Mutating a helical minibinder against a Cetobacterium DUF309 protein

A tryptophan sits between a charged loop and a largely hydrophobic helical surface on the target, a DUF309 domain-containing protein from Cetobacterium. A 76-residue minibinder is modelled across this site, using its second and third helices and the loop between them. All structures here are predicted, and the binding outcomes are computed from them rather than measured.

Target: MKNKEKYREFMDTFQIQRDFFKCHEILEEIWIEETKCETRKHVSINLLLIAVGLYHWRNKNYKGAIQVLENSLNNYDEVSKDIERLNIDSKYLKQKVLGAIESLKIKKEYEEIYLPIY

Starting design and first lead: MSEEEEKREEEIELERKKREVYKLLEELKSKGSEFSDEAEEFVDKLIKTGKPDALEYVIEKLQIYIGEADHKLENQ

Here is the predicted structure of the unmutated complex.
């Protein structure tokens, strides 16, 4: 997998530091490098939008978080193999994102979501 | 829908996204964000590509920066 160091930095930033703004910066660098900004159909976009969704939820932007998390599921099944290559359980992650969207619709307070690692 | 109608609708939507990008950029600048110069350069670069996926990403990026600026202002 290309950019192994940047993906590792993303994983640490997401799982440990909980710095979702920085997650977006790291994944943006990956997206630009691997796609040249020509398509959003790339695993880095799906992961970026999940992090941004949590960023919005933690900041109590419920409407923004819902919109971004819903967008994070666009083409999700097409990138599930790439998610799995990061040792992330892609099916369980999708379930967590769907659950977060439902919680956000009732304005439930922010709850931590971690990438489910094998 | 004819091919000409599809092309016309795509052009209308692209222009709408460009207008939204500039509106968000002005909003970010009005908030005094430290990211305003970077954002403007990124907008200038990607708006020239004319690619809808790039414009959609720029819109989301600007919304992130605006959220950060609003958060900082709220905590002053």
């Amino acid at each position: 997998m290309k950019n192994k160091e940047k993906y590792r930095e993303f994983m640490d930033t997401f799982q440990i530091q909980r710095d979702f703004f920085k997650c977006h910066e790291i994944l943006e660098e990956i997206w630009i490098e691997e796609t040249k900004c020509e398509t959003r159909k790339h695993v880095s976009i799906n992961l970026l939008l999940i992090a941004v969704g949590l960023y919005h939820w933690r900041n109590k932007n419920y409407k923004g978080a819902i919109q971004v998390l819903e967008n994070s599921l666009n083409n999700y099944d097409e990138v599930s193999k790439d998610i799995e290559r990061l040792n992330i359980d892609s099916k369980y992650l999708k379930q967590k994102v769907l659950g977060a969207i439902e919680s956000l619709k009732i304005k439930k307070e922010y709850e931590e979501i971690y990438l489910p690692i094998y | 829908m004819s091919e000409e109608e599809e092309k016309r609708e795509e052009e209308i939507e692209l222009e709408r996204k460009k207008r939204e990008v500039y509106k968000l950029l002005e909003e970010l600048k009005s908030k005094g964000s430290e990211f305003s110069d970077e954002a403007e350069e990124f907008v200038d670069k990607l708006i020239k590509t004319g690619k809808p996926d790039a414009l959609e990403y720029v819109i989301e990026k600007l919304q992130i920066y605006i959220g950060e600026a609003d958060h900082k202002l709220e905590n002053q």

Trial 1 combines F35→L, K51→E, E56→Q and Y57→F. Binder F35 rests on target F21, while K51 and E56 form salt bridges with target E38 and R40. Y57 hydrogen-bonds to target E28 and nestles against W31, I45 and L48. Carrying these mutations, the modelled complex appears far less stable than the current lead. No reliable pose emerges. Lost charge pairs and the missing hydroxyl could both contribute.

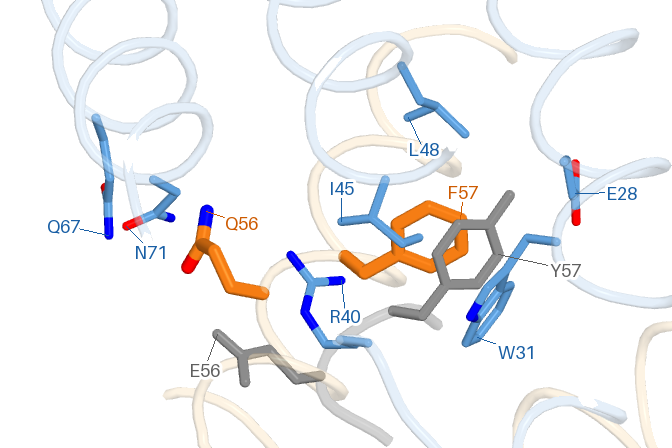
Y57→F and E56→Q near target E28, W31 and R40, with old side chains gray, new ones orange and target residues blue. These views use one predicted model apiece and draw its polar contacts as dashes; the text counts only contacts that most of the models share.

Trial 2 makes F42→W, K51→Q, Y65→I and G67→L. Binder F42 and G67 only graze target I32 and Y55, K51 pairs with target E38, and Y65 lies against target F21. The set leaves the binder's predicted hold looser than the current lead's. Its placement is uncertain, so no contact explains the loss.

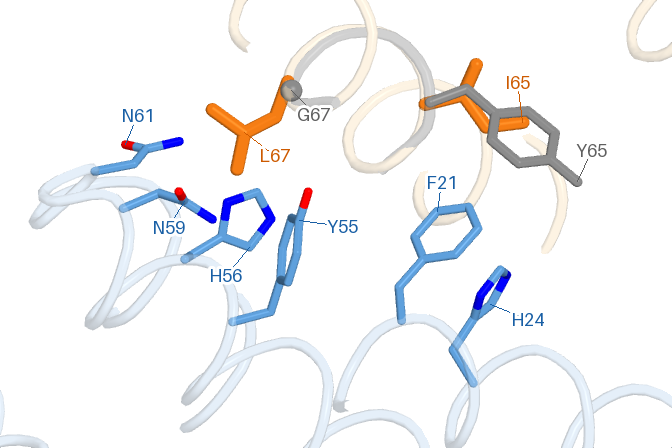
G67→L and Y65→I near target F21, H24 and Y55.

Trial 3 tests F42→I, D53→L, Y57→E and Y65→F. Binder D53 touches target T39 and hydrogen-bonds to the R40 backbone, while the aromatic residues meet target I32, the W31 patch and F21, respectively. Here's my read on the prediction: probably a loss in affinity. The model settles on no clear pose. A glutamate at 57 may be repelled by target E28, but its effect is not isolated.

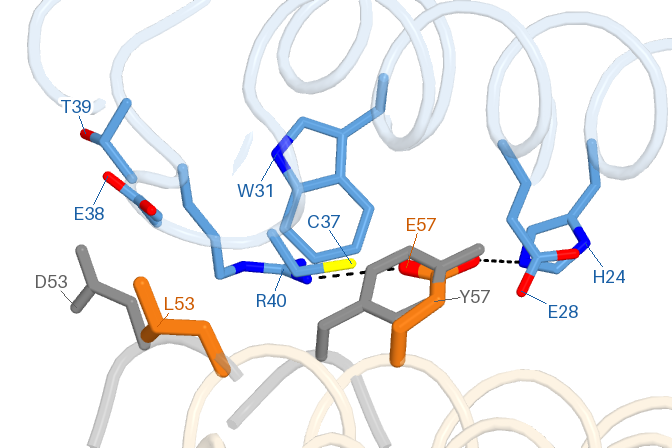
Y57→E and D53→L near target E28, W31, T39 and R40.

Trial 4 introduces F35→H, D53→E, G67→S and H71→N. The old residues contact target F21, the T39–R40 stretch, Y55 (faintly) and N59, respectively. Together, the mutations appear to improve predicted binding. Binder H35 stays on target F21, E53 forms a salt bridge with target R40, S67 hydrogen-bonds to target N61, and binder N71 leans on that same asparagine. Binder K51 also gains a hydrogen bond to the target K36 backbone. Glutamate's longer reach and serine's hydroxyl may secure opposite ends of helix 3, though the credit cannot be divided. All four mutations carry forward.

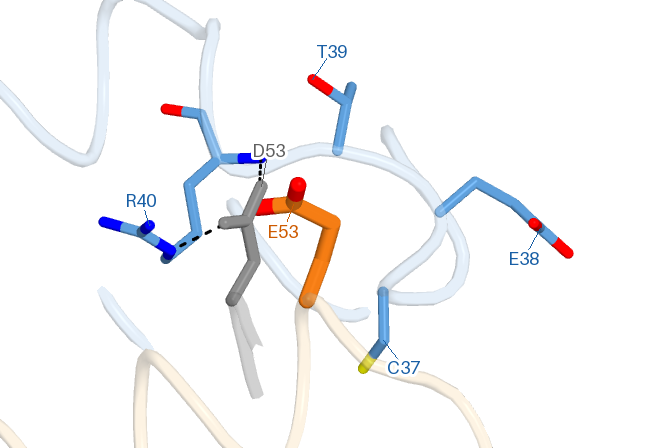
D53→E beside target C37, E38, T39 and R40.

Trial 5 makes H35→Y in helix 2, where the histidine touches target F21. With this mutation, the modelled complex appears less stable than the current lead. The tyrosine keeps that contact and hydrogen-bonds to target Y55, but binder E68 stops packing against Y55. The longer side chain may gain its bond at the expense of an existing interaction.

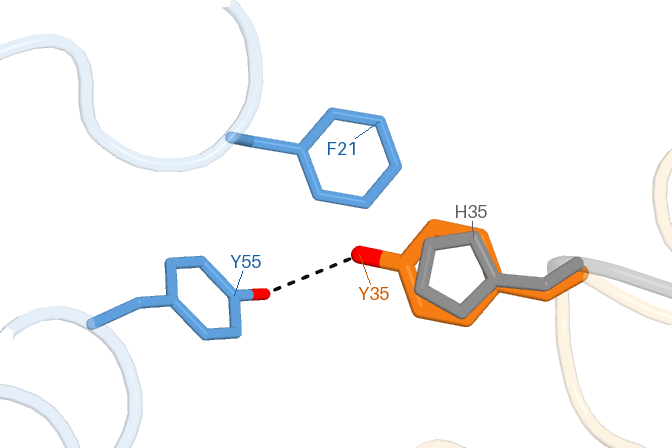
H35→Y with target F21 and Y55.

Trial 6 changes helix 3 with E56→N, E60→V, I64→L and E68→W. Binder E56 touches target R40, E60 hydrogen-bonds to target N71, I64 sits against target V52, H56 and V68, and E68 hydrogen-bonds to target Y55. These mutations leave the computed hold much looser than the current lead's. The binder adopts a different pose, with N56 bonding to the target loop, V60 meeting target W31, L64 keeping target V52 and W68 reaching target F21. The new contacts apparently fail to replace the original fit.

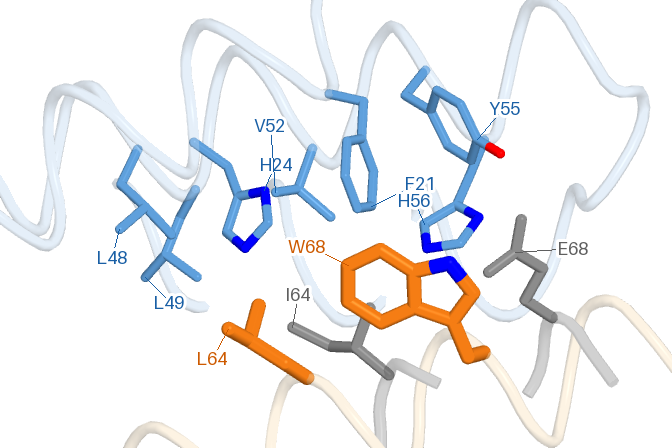
E68→W and I64→L near target F21, V52, Y55 and H56.

Trial 7 tests K51→V in the binder's loop. The lysine bonds to the target K36 backbone, lies along C37 and forms a salt bridge with target E38. My read on the model is probably a large loss in affinity. Valine merely touches target E38, and binder F42 picks up target E28. A short, neutral side chain can make neither polar interaction, which likely explains the cost.

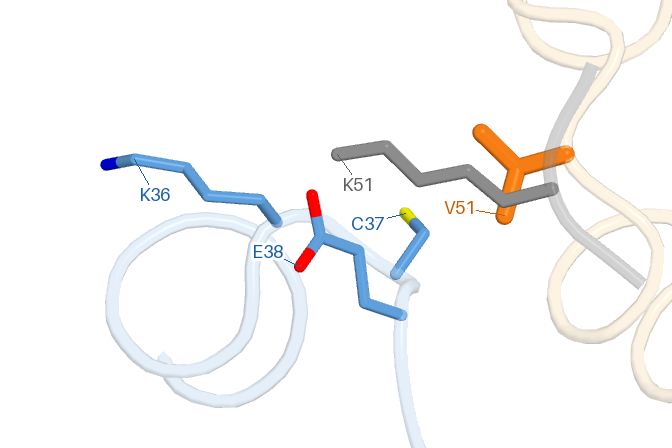
K51→V beside target K36, C37 and E38.

Trial 8 makes Y57→Q, replacing the helix 3 residue that bonds to target E28 and fits against W31, I45 and L48. The mutation appears to impair predicted binding. Glutamine still touches target W31 and hydrogen-bonds to R40, but gives up E28, I45 and L48. A slim amide probably cannot cover this hydrophobic patch as a ring does.

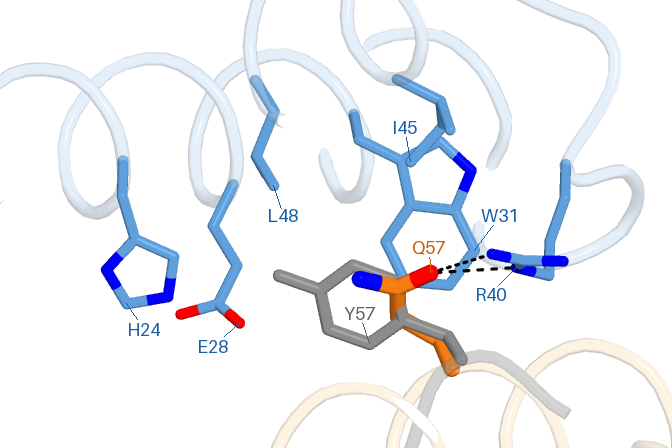
Y57→Q among target E28, W31, R40, I45 and L48.

Trial 9 combines A54→L, Y57→H, E60→W and I64→L. Binder A54 touches target C37, Y57 covers the target's W31 patch, E60 bonds to target N71, and I64 sits by target V52. Carrying this set, the predicted complex appears far less stable than the current lead. The pose shifts: H57 keeps the bond to target E28 and W60 reaches target H24, L48 and L49, but binder K51 loses target K36 and C37. Added bulk at 54 and 60 may push the helix out of place.

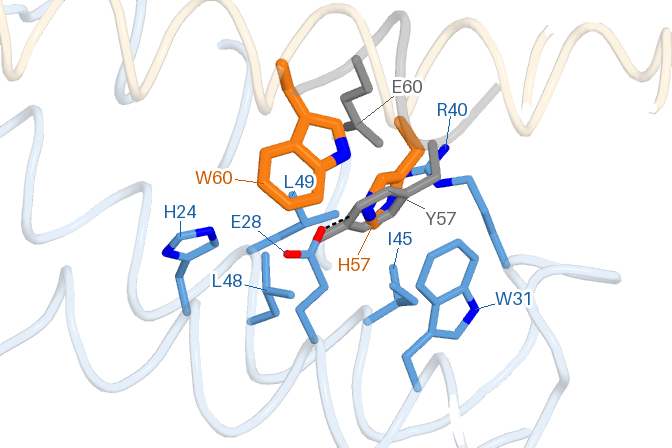
Y57→H and E60→W near target E28, W31, L48 and L49.

Trial 10 tests E60→M, midway along helix 3, where the glutamate hydrogen-bonds to target N71. It leaves the predicted hold far tighter than the current lead's. Methionine trades that bond for contact with target L49. A flexible, nonpolar chain probably suits this leucine and avoids the cost of stripping water from a charge. Valine and tryptophan were tried here only alongside other mutations, in altered poses. E60→M joins the lead.

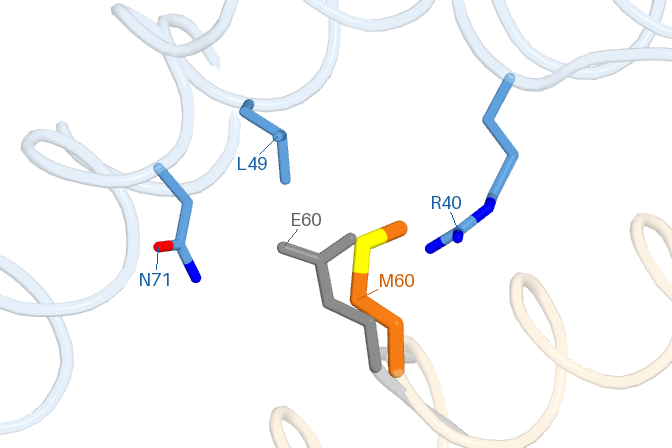
E60→M with target R40, L49 and N71.

Trial 11 makes binder N71→H, restoring the starting residue where asparagine touches target N61. Here's my read on computed affinity: probably no real difference. Histidine keeps that contact and bonds to the target N59 backbone, perhaps too near the interface's edge to gain much over bonding with water. The lead keeps asparagine.

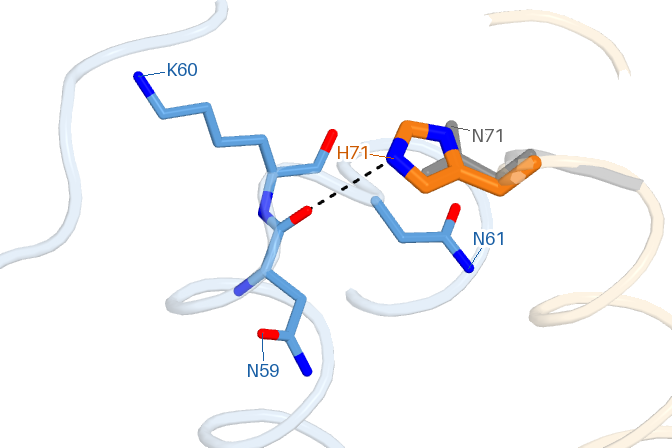
Binder N71→H beside target N59, K60 and N61.

Trial 12 introduces E53→F. The glutamate lies against target E38 and T39 and holds R40 through a salt bridge and a backbone hydrogen bond. The mutation appears to impair modelled binding severely. Phenylalanine touches the same residues without either polar link, and binder E56 and Y57 lose contact with target R40. The acid may be what positions that arginine for its neighbors.

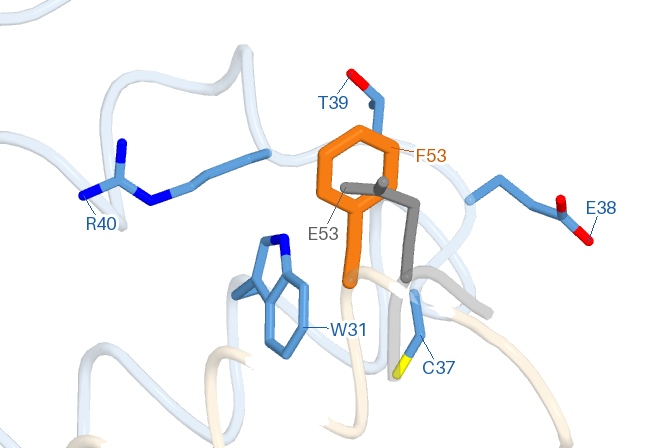
E53→F near target E38, T39 and R40.

Trial 13 combines K51→R, E56→R, K61→M and E68→R. Binder K51 grips target K36 through E38, E56 touches target R40, K61 pairs with target E28 and bonds to H24, and E68 bonds to target Y55. With these mutations, the computed complex appears much less stable than the current lead. No dependable pose results. Repulsion between binder R56 and target R40 is one possible cause, and losing the E28 salt bridge is another.

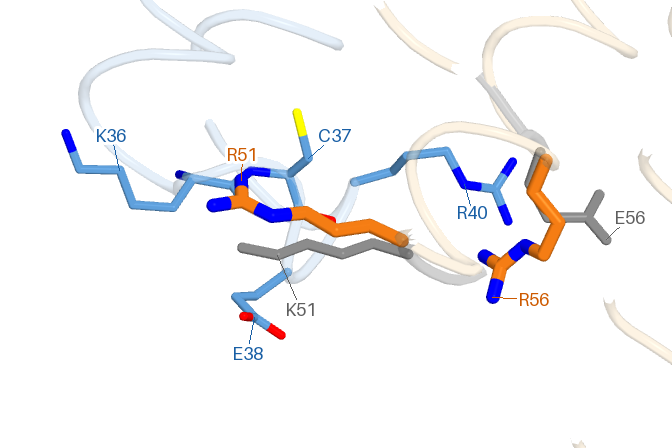
K51→R and E56→R, laid onto the earlier design's pose, near target K36, E38 and R40.

Trial 14 makes E68→D, shortening the acid that bonds to target Y55 and rests against Y55 and H56. This leaves the predicted hold tighter than the current lead's. Aspartate keeps the Y55 bond and packing but releases H56, as does binder I64. Binder F42 gains target E28 and I32, while binder E38 now lies near the like charge of target E28 instead of E25. The shorter link may let the helices seat better, though these mixed changes give no clear explanation. E68→D carries forward.

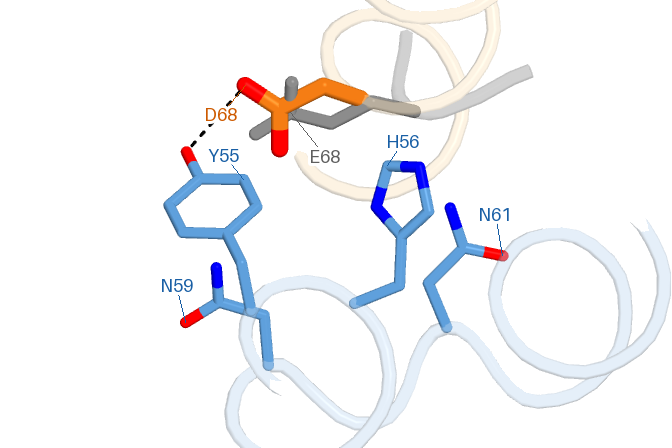
E68→D near target Y55 and H56.

Trial 15 tests H35→I, K51→E, Y57→F and D70→E. Binder H35 touches target F21, K51 pairs with target E38, Y57 bonds to target E28, and D70 has no lasting partner. My read on the prediction is probably a steep loss in affinity. The pose is unresolved, as in trial 1, which shares K51→E and Y57→F. Placing an acid opposite target E38 is a plausible cause, but the other mutations may contribute.

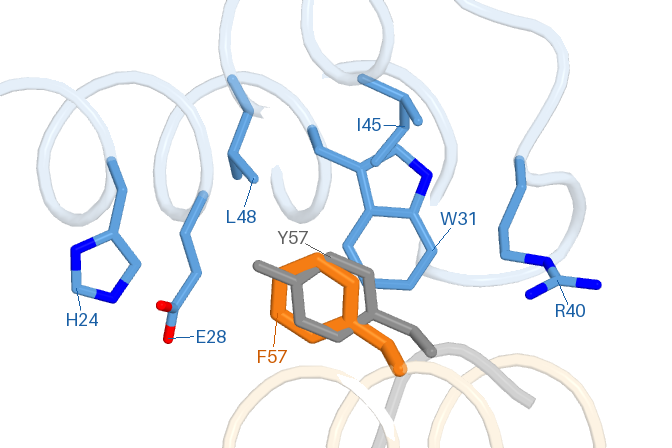
Y57→F among target E28, W31, I45 and L48.

Trial 16 makes D70→E alone, at a helix 3 position with no persistent target contact. It appears to have no real effect on predicted binding. Glutamate also finds no partner, and a few helix 2 contacts drop away without evident cost. This suggests that the loss in trial 15 comes from its other mutations. The lead keeps D70.

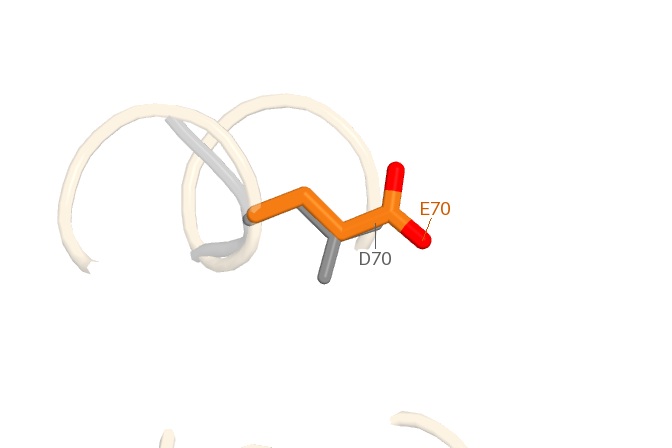
D70→E, with no target residue close enough to draw.

The best design is the lead from trial 14, carrying F35→H, D53→E, E60→M, G67→S, E68→D and H71→N. Its interface is confidently modelled, and it is predicted to bind far better than the starting design.

Final design: MSEEEEKREEEIELERKKREVYKLLEELKSKGSEHSDEAEEFVDKLIKTGKPEALEYVIMKLQIYISDADNKLENQ

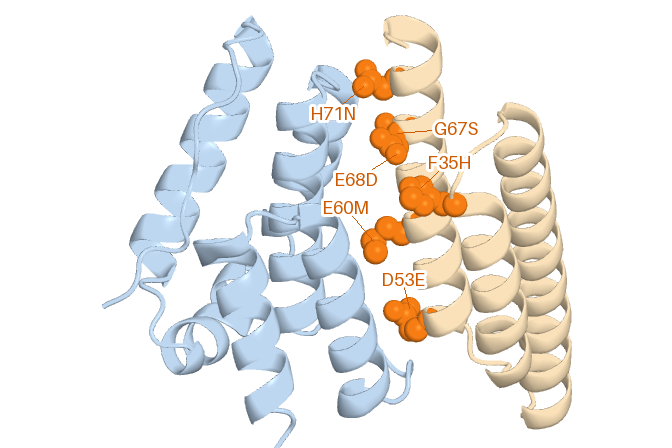
The final complex, with the target pale blue, the binder pale orange and side chains that differ from the start as orange spheres.

For this target, the predictions favor a hydrophobic center flanked by well-matched polar groups. The target's charged loop calls for lysine at binder position 51, opposite target E38, and an acid at 53, opposite target R40. In the center, the models prefer tyrosine at 57 to cover target W31, I45 and L48 while bonding to E28, and methionine at 60 against target L49. Farther along, a short acid at 68 suits target Y55.

Supporting contacts, not tested singly, come from binder K61 on target E28, I64 on target V52, Y65 on target F21 and H24, and S67 on target N61. Binder positions 70 and 71 tolerate the swaps tried. The predictions argue against hydrophobic replacements at 51 or 53, glutamine at 57 and tyrosine at 35 and, less certainly, against like charges facing the target loop or combinations of bulky residues that move helix 3.